# Substitutions in a nanobody designed against a bacterial core-binding domain protein

The target was a bacterial core-binding (CB) domain-containing protein.

Target sequence: MAEIDSADVRNAESTRRWLSSRQDLWGASANNDTLIETLTRFCQFAGKSPDEMVDDCLRPGKAGETLTLRTRARRQYMDLIELFEGAVRSRPQGNIARSFLIHNGIAMNPGILP

Starting nanobody, numbered sequentially along the chain: QVQLQESGGGLVQAGGSLRVSCAASGRTSSINIMAWFRQAPGKEREFLAAMLWDGSTYYGDSVRGRFTISRDYAKNSVDLQLDGLRPEDTAVYYCAAFLLGGRLSSGERLFYWGQGTQVTVSS

Co-folded model of the target and the binder:
Amino acid sequence: MAEIDSADVRNAESTRRWLSSRQDLWGASANNDTLIETLTRFCQFAGKSPDEMVDDCLRPGKAGETLTLRTRARRQYMDLIELFEGAVRSRPQGNIARSFLIHNGIAMNPGILP
Amino acid sequence: QVQLQESGGGLVQAGGSLRVSCAASGRTSSINIMAWFRQAPGKEREFLAAMLWDGSTYYGDSVRGRFTISRDYAKNSVDLQLDGLRPEDTAVYYCAAFLLGGRLSSGERLFYWGQGTQVTVSS
Repeated sequence: MAEIDSADVRNAESTRRWLSSRQDLWGASANNDTLIETLTRFCQFAGKSPDEMVDDCLRPGKAGETLTLRTRARRQYMDLIELFEGAVRSRPQGNIARSFLIHNGIAMNPGILP
Repeated sequence: QVQLQESGGGLVQAGGSLRVSCAASGRTSSINIMAWFRQAPGKEREFLAAMLWDGSTYYGDSVRGRFTISRDYAKNSVDLQLDGLRPEDTAVYYCAAFLLGGRLSSGERLFYWGQGTQVTVSS
């Protein structure tokens, strides 16, 4: 299996949306290296790019501007993140993965994270 | 689709041992990770152990050194050997499987849970 590259993760649209949303809402710092590293680890764990994960959970609505949540996919990503944080033994790394999805419009538990 | 069935739970005295098994059936060739969790009443679900397709193993901090995960490749089953059991280990033990390459748009699932097996440790 080809390894997902951190440069590709950094350049993904959903990653840019995540980091921009964090900046707008929380005033997050410009140093995002740890966030990108952790998201890359999660993408490698899942075998999915950032955009693929968002596409699994959201689909275009009737007008094409509105995105519709796929609740069964969201549930599966909630479970997968629980497995990831167990495997890496780090709740903070699991929360980084949750934050990525939250800032792309996919509610998690907890539903609000920086 | 994948079906997971746990077995081997039961009542055991403190200090004792038990082996729980998770048998997978269906399209098992896509399973990338099999894992064990547990949940006691009123507590959050807790990660115990995972085994990747390549045989790599991971353990939760609370059970490292006491629990051992192993795989029977011929049966596509994953067992968890529970040693040195204490009353605090009393819980429902759940098997889980994560599948690579699942296509959610076609109704396939990436993650499956078993129904659970009760482990009760008496003092």

Nothing was tested at the bench, and all structures and binding effects described here are computational predictions.

## Trial 1: R103G

The predicted effect of R103G, in the nanobody's CDR3, was positive. Neither arginine nor glycine made a lasting contact with the target. Elsewhere, nanobody A35 came to rest against target L83, and nanobody F111 added packing against target Q76. Glycine may have let the loop settle differently, although the contacts did not establish this. The variant became the parent sequence, the basis for subsequent substitutions and comparisons.

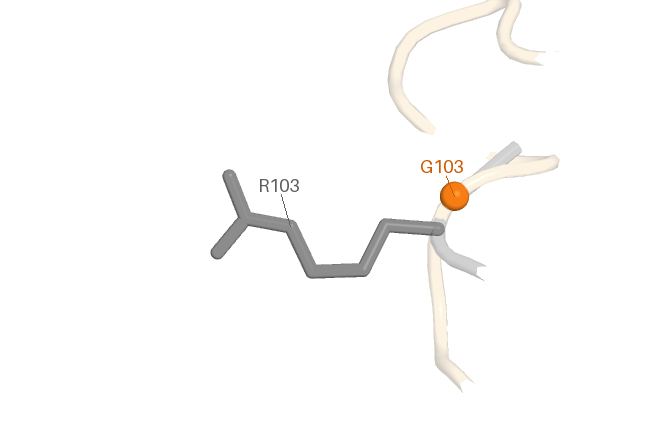
The R103G site, with no target residue near enough to draw; close-ups show the old side chain in gray, the new one in orange and target residues in blue. These views use one predicted model apiece and draw its polar contacts as dashes; a bond that most other predictions lack is treated as absent in the text.

## Trial 2: F98N

F98N, also in CDR3, was predicted to weaken binding greatly. The phenylalanine had lain against target A46 and L80, whereas the asparagine variant could not be placed reliably on the target. A small polar amide was probably a poor replacement for an aromatic ring on this nonpolar patch. F98 was retained.

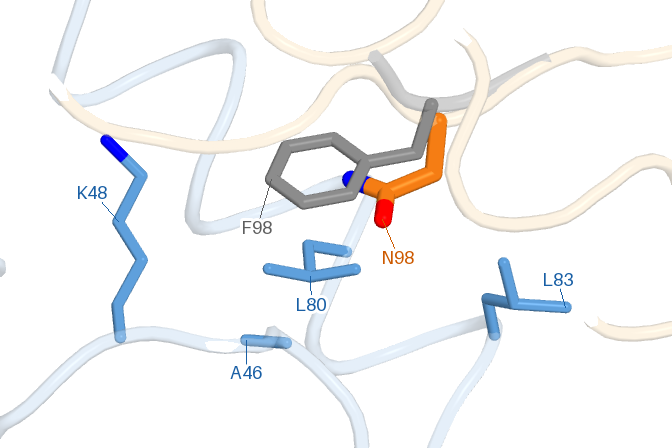
F98N near target A46, K48, L80 and L83, with the variant superimposed on the earlier design's pose.

## Trial 3: W53R

In CDR2, W53R was predicted to boost binding. The tryptophan had leaned on M1, at the target's N terminus, while the arginine found no consistent partner. This suggested that the M1 contact was dispensable, but it did not explain the gain. R53 joined G103 in the parent sequence.

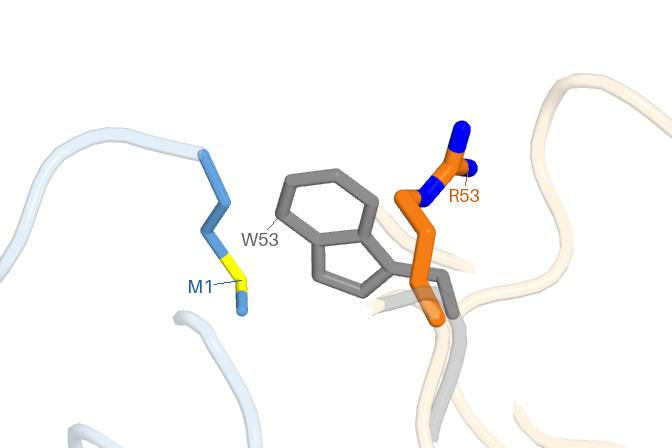
W53R beside target M1.

## Trial 4: A35M

The CDR1 substitution A35M was predicted to be very harmful. Alanine had sat against target L83, and with methionine the modelled complex became uncertain. Both side chains are nonpolar, so size was the likelier problem: a space that suited a methyl group may have had no room for a longer chain. The substitution was discarded.

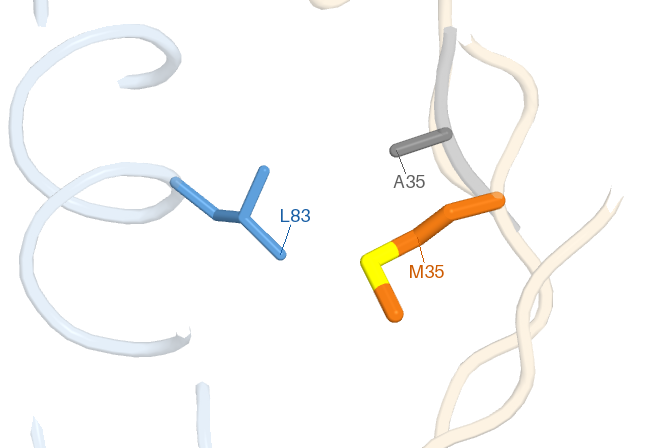
A35M beside target L83.

## Trial 5: F111Y

For F111Y in CDR3, the predicted effect was strongly negative. F111 had nestled against Q76, D79, L80 and L83 on a target helix, and its backbone had hydrogen-bonded to Q76. No dependable binding mode emerged for the variant. Tyrosine differs only by a hydroxyl group, which suggested that the site could not accommodate the extra length or polarity. F111 was kept.

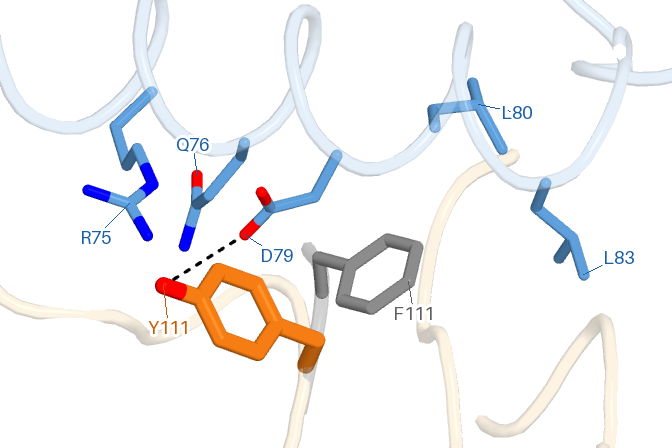
F111Y among target R75, Q76, D79, L80 and L83.

## Trial 6: N32R and L100V

Together, N32R in CDR1 and L100V in CDR3 were predicted to strengthen binding. N32 had hydrogen-bonded to the backbone of target F45 and A46. Arginine kept those bonds, reached the backbone of target Q44 as well, and lay along target A46 and G47. Its long side chain carries several hydrogen-bond donors, which plausibly suited the carbonyl groups at the end of this helix.

Meanwhile, L100 had contacted target M1 and G47, whereas the shorter valine only grazed target A46. Neither substitution was tested alone, so the gain belonged to the pair, and both entered the parent sequence.

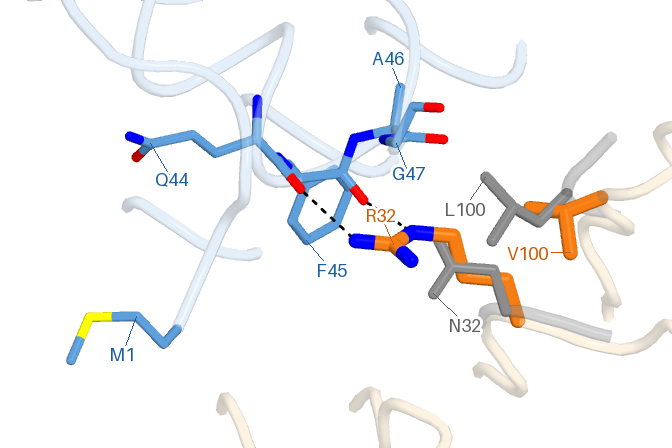
N32R and L100V near target M1, Q44, F45, A46 and G47.

## Trial 7: I33A

I33A in CDR1 was predicted to diminish binding sharply. Isoleucine had bridged target F45 and L83, and the alanine variant had no well-defined position on the target. Trimming the side chain to a methyl group probably left a gap between these hydrophobic residues. The parent sequence kept I33.

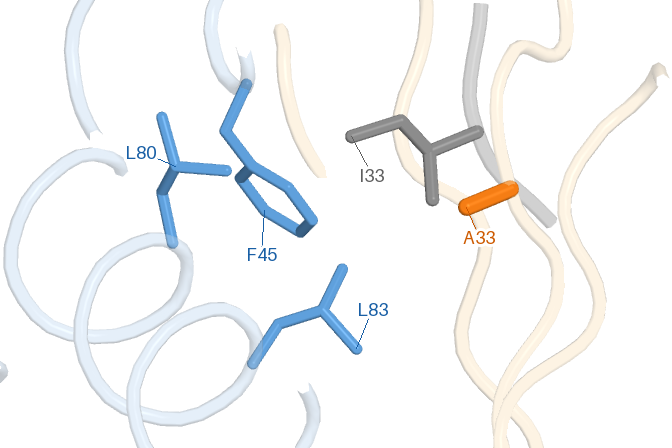
I33A near target F45, L80 and L83.

## Trial 8: G102N

G102N was predicted to be harmless, though it offered no advantage. This CDR3 position did not engage the target persistently as either glycine or asparagine, consistent with a part of the loop that had room for a small polar side chain. The substitution was not carried forward.

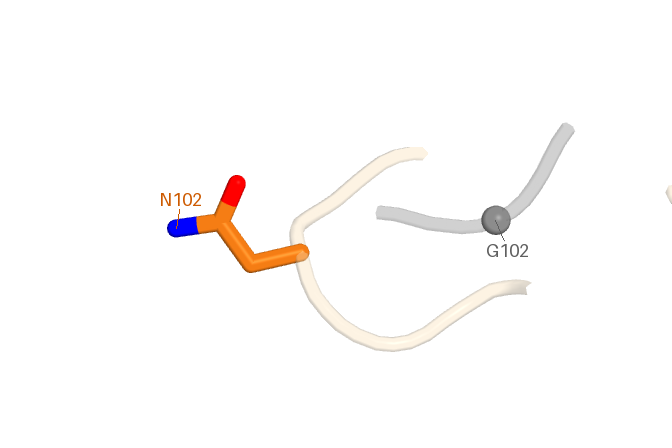
G102N, with the earlier nanobody superimposed on the new pose and no target residue close enough to show.

## Trial 9: F111I

Replacing the CDR3 phenylalanine through F111I was predicted to weaken binding substantially. Isoleucine preserved the backbone hydrogen bond to target Q76 and the packing against target Q76 and D79, but it no longer reached L80 or L83.

The surrounding contacts also shifted. Nanobody F98 traded target A46 for L83, and nanobody L110 settled against target Q76 and Y77, while nanobody A35 and F37 lost touch with target L83 and E82, respectively. Hydrophobicity alone appeared insufficient at position 111, where the reach and flat shape of the ring probably mattered. F111 stayed.

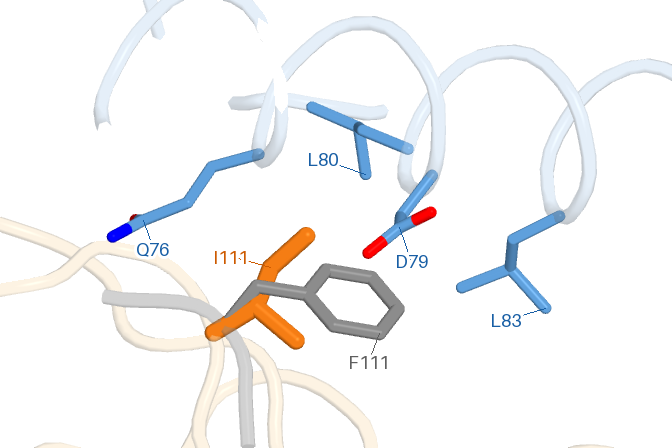
F111I among target Q76, D79, L80 and L83.

## Trial 10: Y58R

The predicted effect of Y58R in CDR2 was negative. Tyrosine had touched both F45 and A87 of the target, but arginine reached only A87, and the contact between nanobody A35 and target L83 also disappeared. A flexible, charged side chain seemed to cover this nonpolar surface less well than an aromatic ring. Y58 was retained.

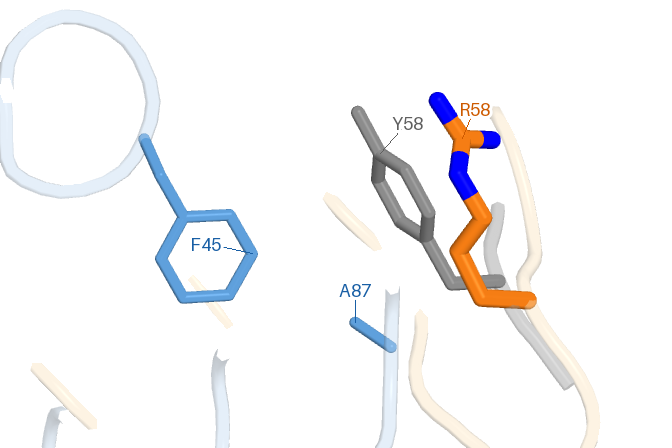
Y58R near target F45 and A87.

## Trial 11: L110V and F111V

The adjacent CDR3 substitutions L110V and F111V were jointly predicted to be highly harmful. Both original residues had formed backbone hydrogen bonds to target Q76, and the F111 ring had also covered target Q76, D79, L80 and L83. The pose of the double variant was unreliable. Loss of the ring would fit the earlier results at position 111, but the contribution of L110V could not be separated. Neither substitution was adopted.

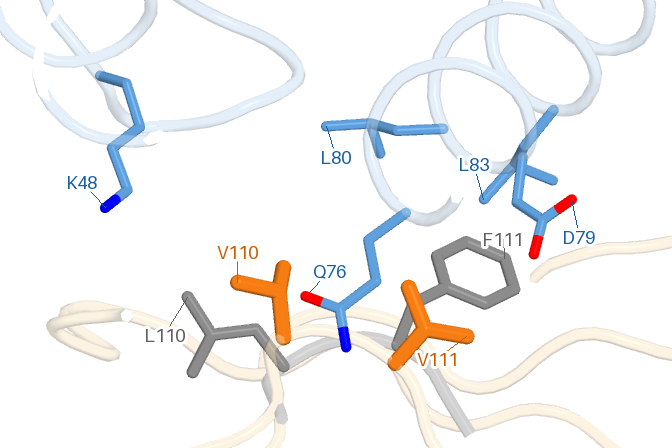
L110V and F111V near target K48, Q76, D79, L80 and L83.

## Trial 12: R32H

R32H in CDR1 was predicted to leave binding about the same. Histidine kept the hydrogen bond to the backbone of target F45 and the packing against A46, but gave up arginine's bonds to Q44 and A46 and its contact with G47. Elsewhere, nanobody L110 picked up a contact with target D56. Arginine's full network therefore seemed unnecessary, at least with a polar residue still engaging the target backbone. R32 remained in the parent sequence.

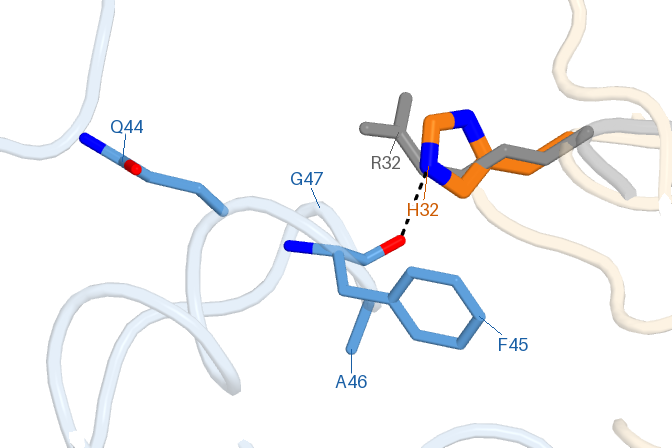
R32H beside target Q44, F45, A46 and G47.

## Trial 13: F111K

F111K in CDR3 was predicted to diminish binding severely. The phenylalanine's fit against target Q76, D79, L80 and L83 gave way to a complex that could not be modelled with confidence. Although lysine could in principle pair with target D79, it lacked the ring and would have brought a charge close to the leucines, both likely liabilities. The variant was set aside.

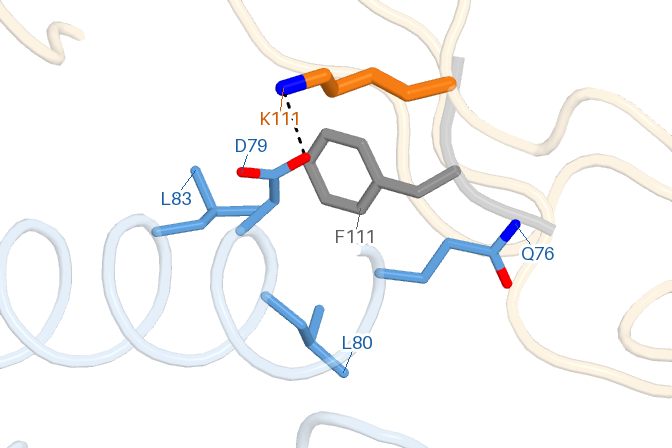
F111K among target Q76, D79, L80 and L83.

## Trial 14: R109Y

For R109Y in CDR3, the predicted effect was essentially neutral. Arginine had merely brushed target R72 and Q76, whereas tyrosine lay more fully against both. The closer contact brought no evident benefit, perhaps because these flexible polar side chains offered little hydrophobic surface to bury. The parent sequence was unchanged.

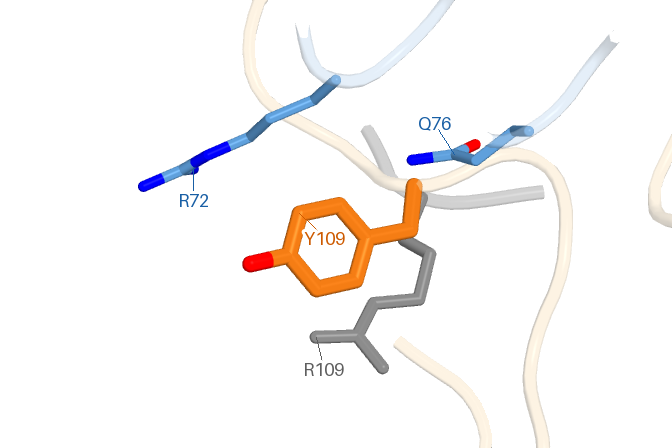
R109Y near target R72 and Q76.

## Trial 15: R32I

R32I in CDR1 was predicted to weaken binding markedly. Arginine had hydrogen-bonded to the backbone of target Q44, F45 and A46, and no convincing pose was obtained with isoleucine. Asparagine, arginine and histidine had each bonded to this stretch of backbone, which an isoleucine side chain cannot do. The position thus appeared to need a hydrogen-bond donor, and R32 was kept.

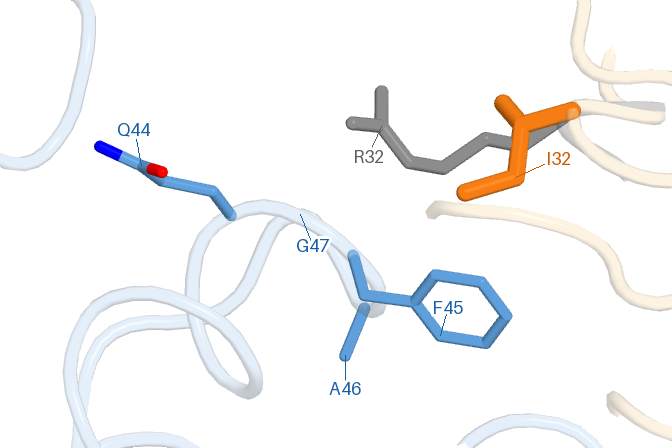
R32I beside target Q44, F45, A46 and G47.

## Trial 16: I33L and F98Y

Combining I33L in CDR1 with F98Y in CDR3 was predicted to be harmful. Leucine preserved the contacts with target F45 and L83, while tyrosine preserved those with target A46 and L80 and added a hydrogen bond to the A46 backbone.

Although nanobody L110 gained packing against target Q76 and Y77, nanobody A35 lost its contact with target L83, and the backbone of nanobody F111 lost its bond to target Q76. Small changes in shape may have disturbed the neighboring fit, but neither substitution could be singled out. Both were dropped.

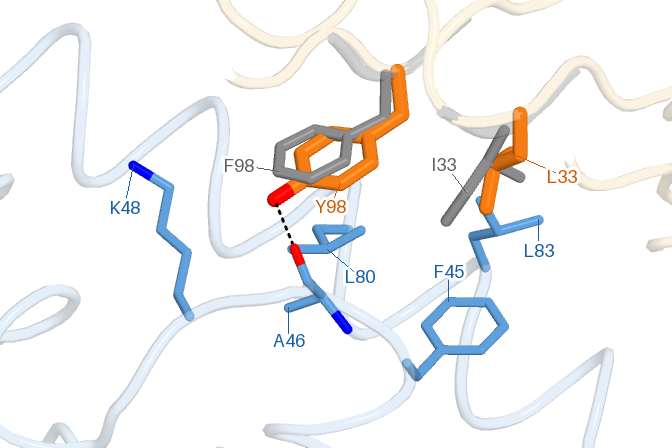
I33L and F98Y near target F45, A46, K48, L80 and L83.

## Trial 17: L104I

In CDR3, L104I was predicted to have little effect on binding. Like leucine, isoleucine rested against target D56 and A73, and its backbone also formed a hydrogen bond to D56. The site appeared to accept either branching pattern, and the added bond gave no clear gain. L104 was retained.

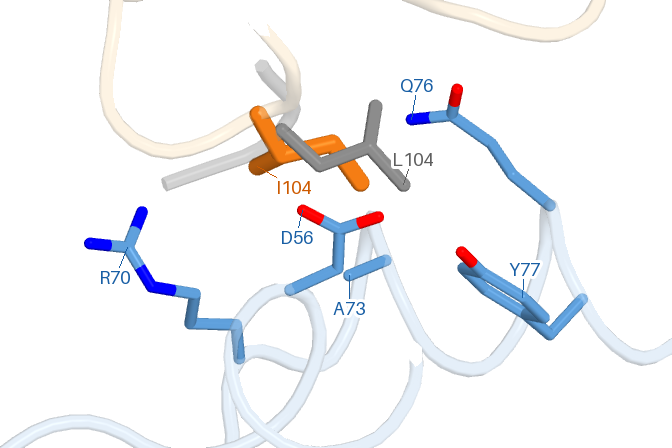
L104I near target D56, R70, A73, Q76 and Y77.

## Trial 18: F98D and R109K

The CDR3 pair F98D and R109K had a strongly negative predicted effect. F98 had covered target A46 and L80, while R109 had only skimmed target R72 and Q76. The variant's placement on the target was uncertain. Aspartate was the likelier cause, since it introduced a charge where asparagine had already fared poorly and position 109 had tolerated tyrosine. R109K was not tested alone, however. Neither substitution was carried forward.

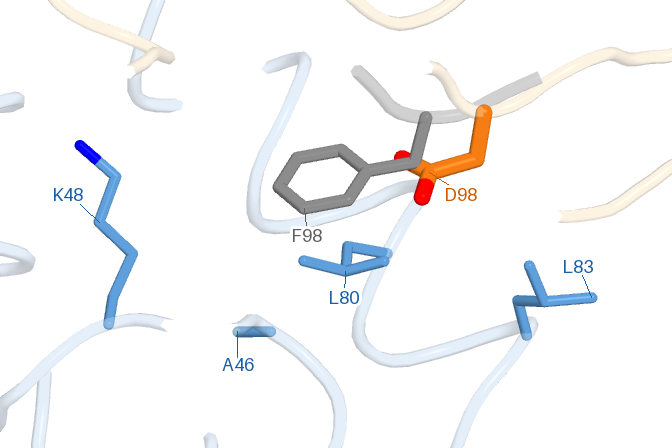
F98D near target A46, K48, L80 and L83.

## Trial 19: L104I and F111A

L104I and F111A, both in CDR3, were together predicted to diminish binding greatly. L104 had contacted target D56 and A73, and F111 had contacted target Q76, D79, L80 and L83, but the variant yielded no trustworthy complex. Because L104I alone had been neutral, the loss pointed to F111A, which presumably left the space occupied by the ring empty. The parent sequence was retained.

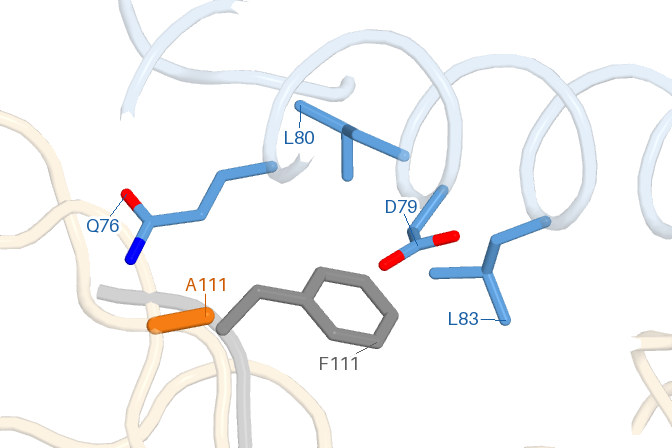
F111A among target Q76, D79, L80 and L83.

## Final design and what the target favors

The best design overall was the variant from trial 6, carrying N32R, W53R, L100V and R103G. It was predicted to bind much more strongly than the starting nanobody, and its interface was modelled with confidence.

Final sequence: QVQLQESGGGLVQAGGSLRVSCAASGRTSSIRIMAWFRQAPGKEREFLAAMLRDGSTYYGDSVRGRFTISRDYAKNSVDLQLDGLRPEDTAVYYCAAFLVGGGLSSGERLFYWGQGTQVTVSS

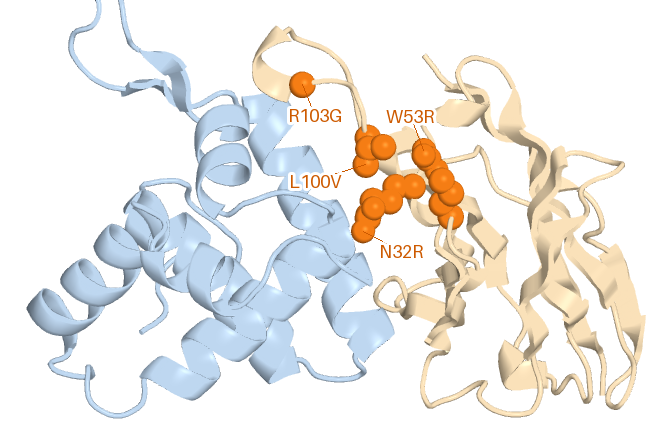
The final complex, with the target in pale blue, the nanobody in pale orange and side chains that differ from the start as orange spheres.

The predictions favored a close nonpolar fit over target F45, A46, L80, L83 and A87. On the nanobody, this meant phenylalanine at 111, where every replacement fared far worse, and phenylalanine at 98, together with the bulk of isoleucine at 33, a small alanine at 35 and the ring of tyrosine at 58. At nanobody position 32, they favored a hydrogen-bond donor, such as arginine or histidine, facing the target backbone around F45.

Other contacts surrounded this core. The backbone of nanobody L110 and F111 bonded to target Q76, and that of nanobody G107 to target R72. In the framework, F37 and F47 lay against target L83, W113 hydrogen-bonded to target D79, and salt bridges joined R45 to target D79 and E82, and D61 to target R89. These framework positions were never varied, so their importance remained untested.

Nanobody positions 102, 104 and 109 tolerated the single substitutions tried, and positions 53 and 103 did better as arginine and glycine without steadily contacting the target. Overall, the predictions favored keeping the hydrophobic core intact and avoiding polar or charged replacements, smaller side chains at 33 or 111, extra bulk at 35 and a purely nonpolar side chain at 32.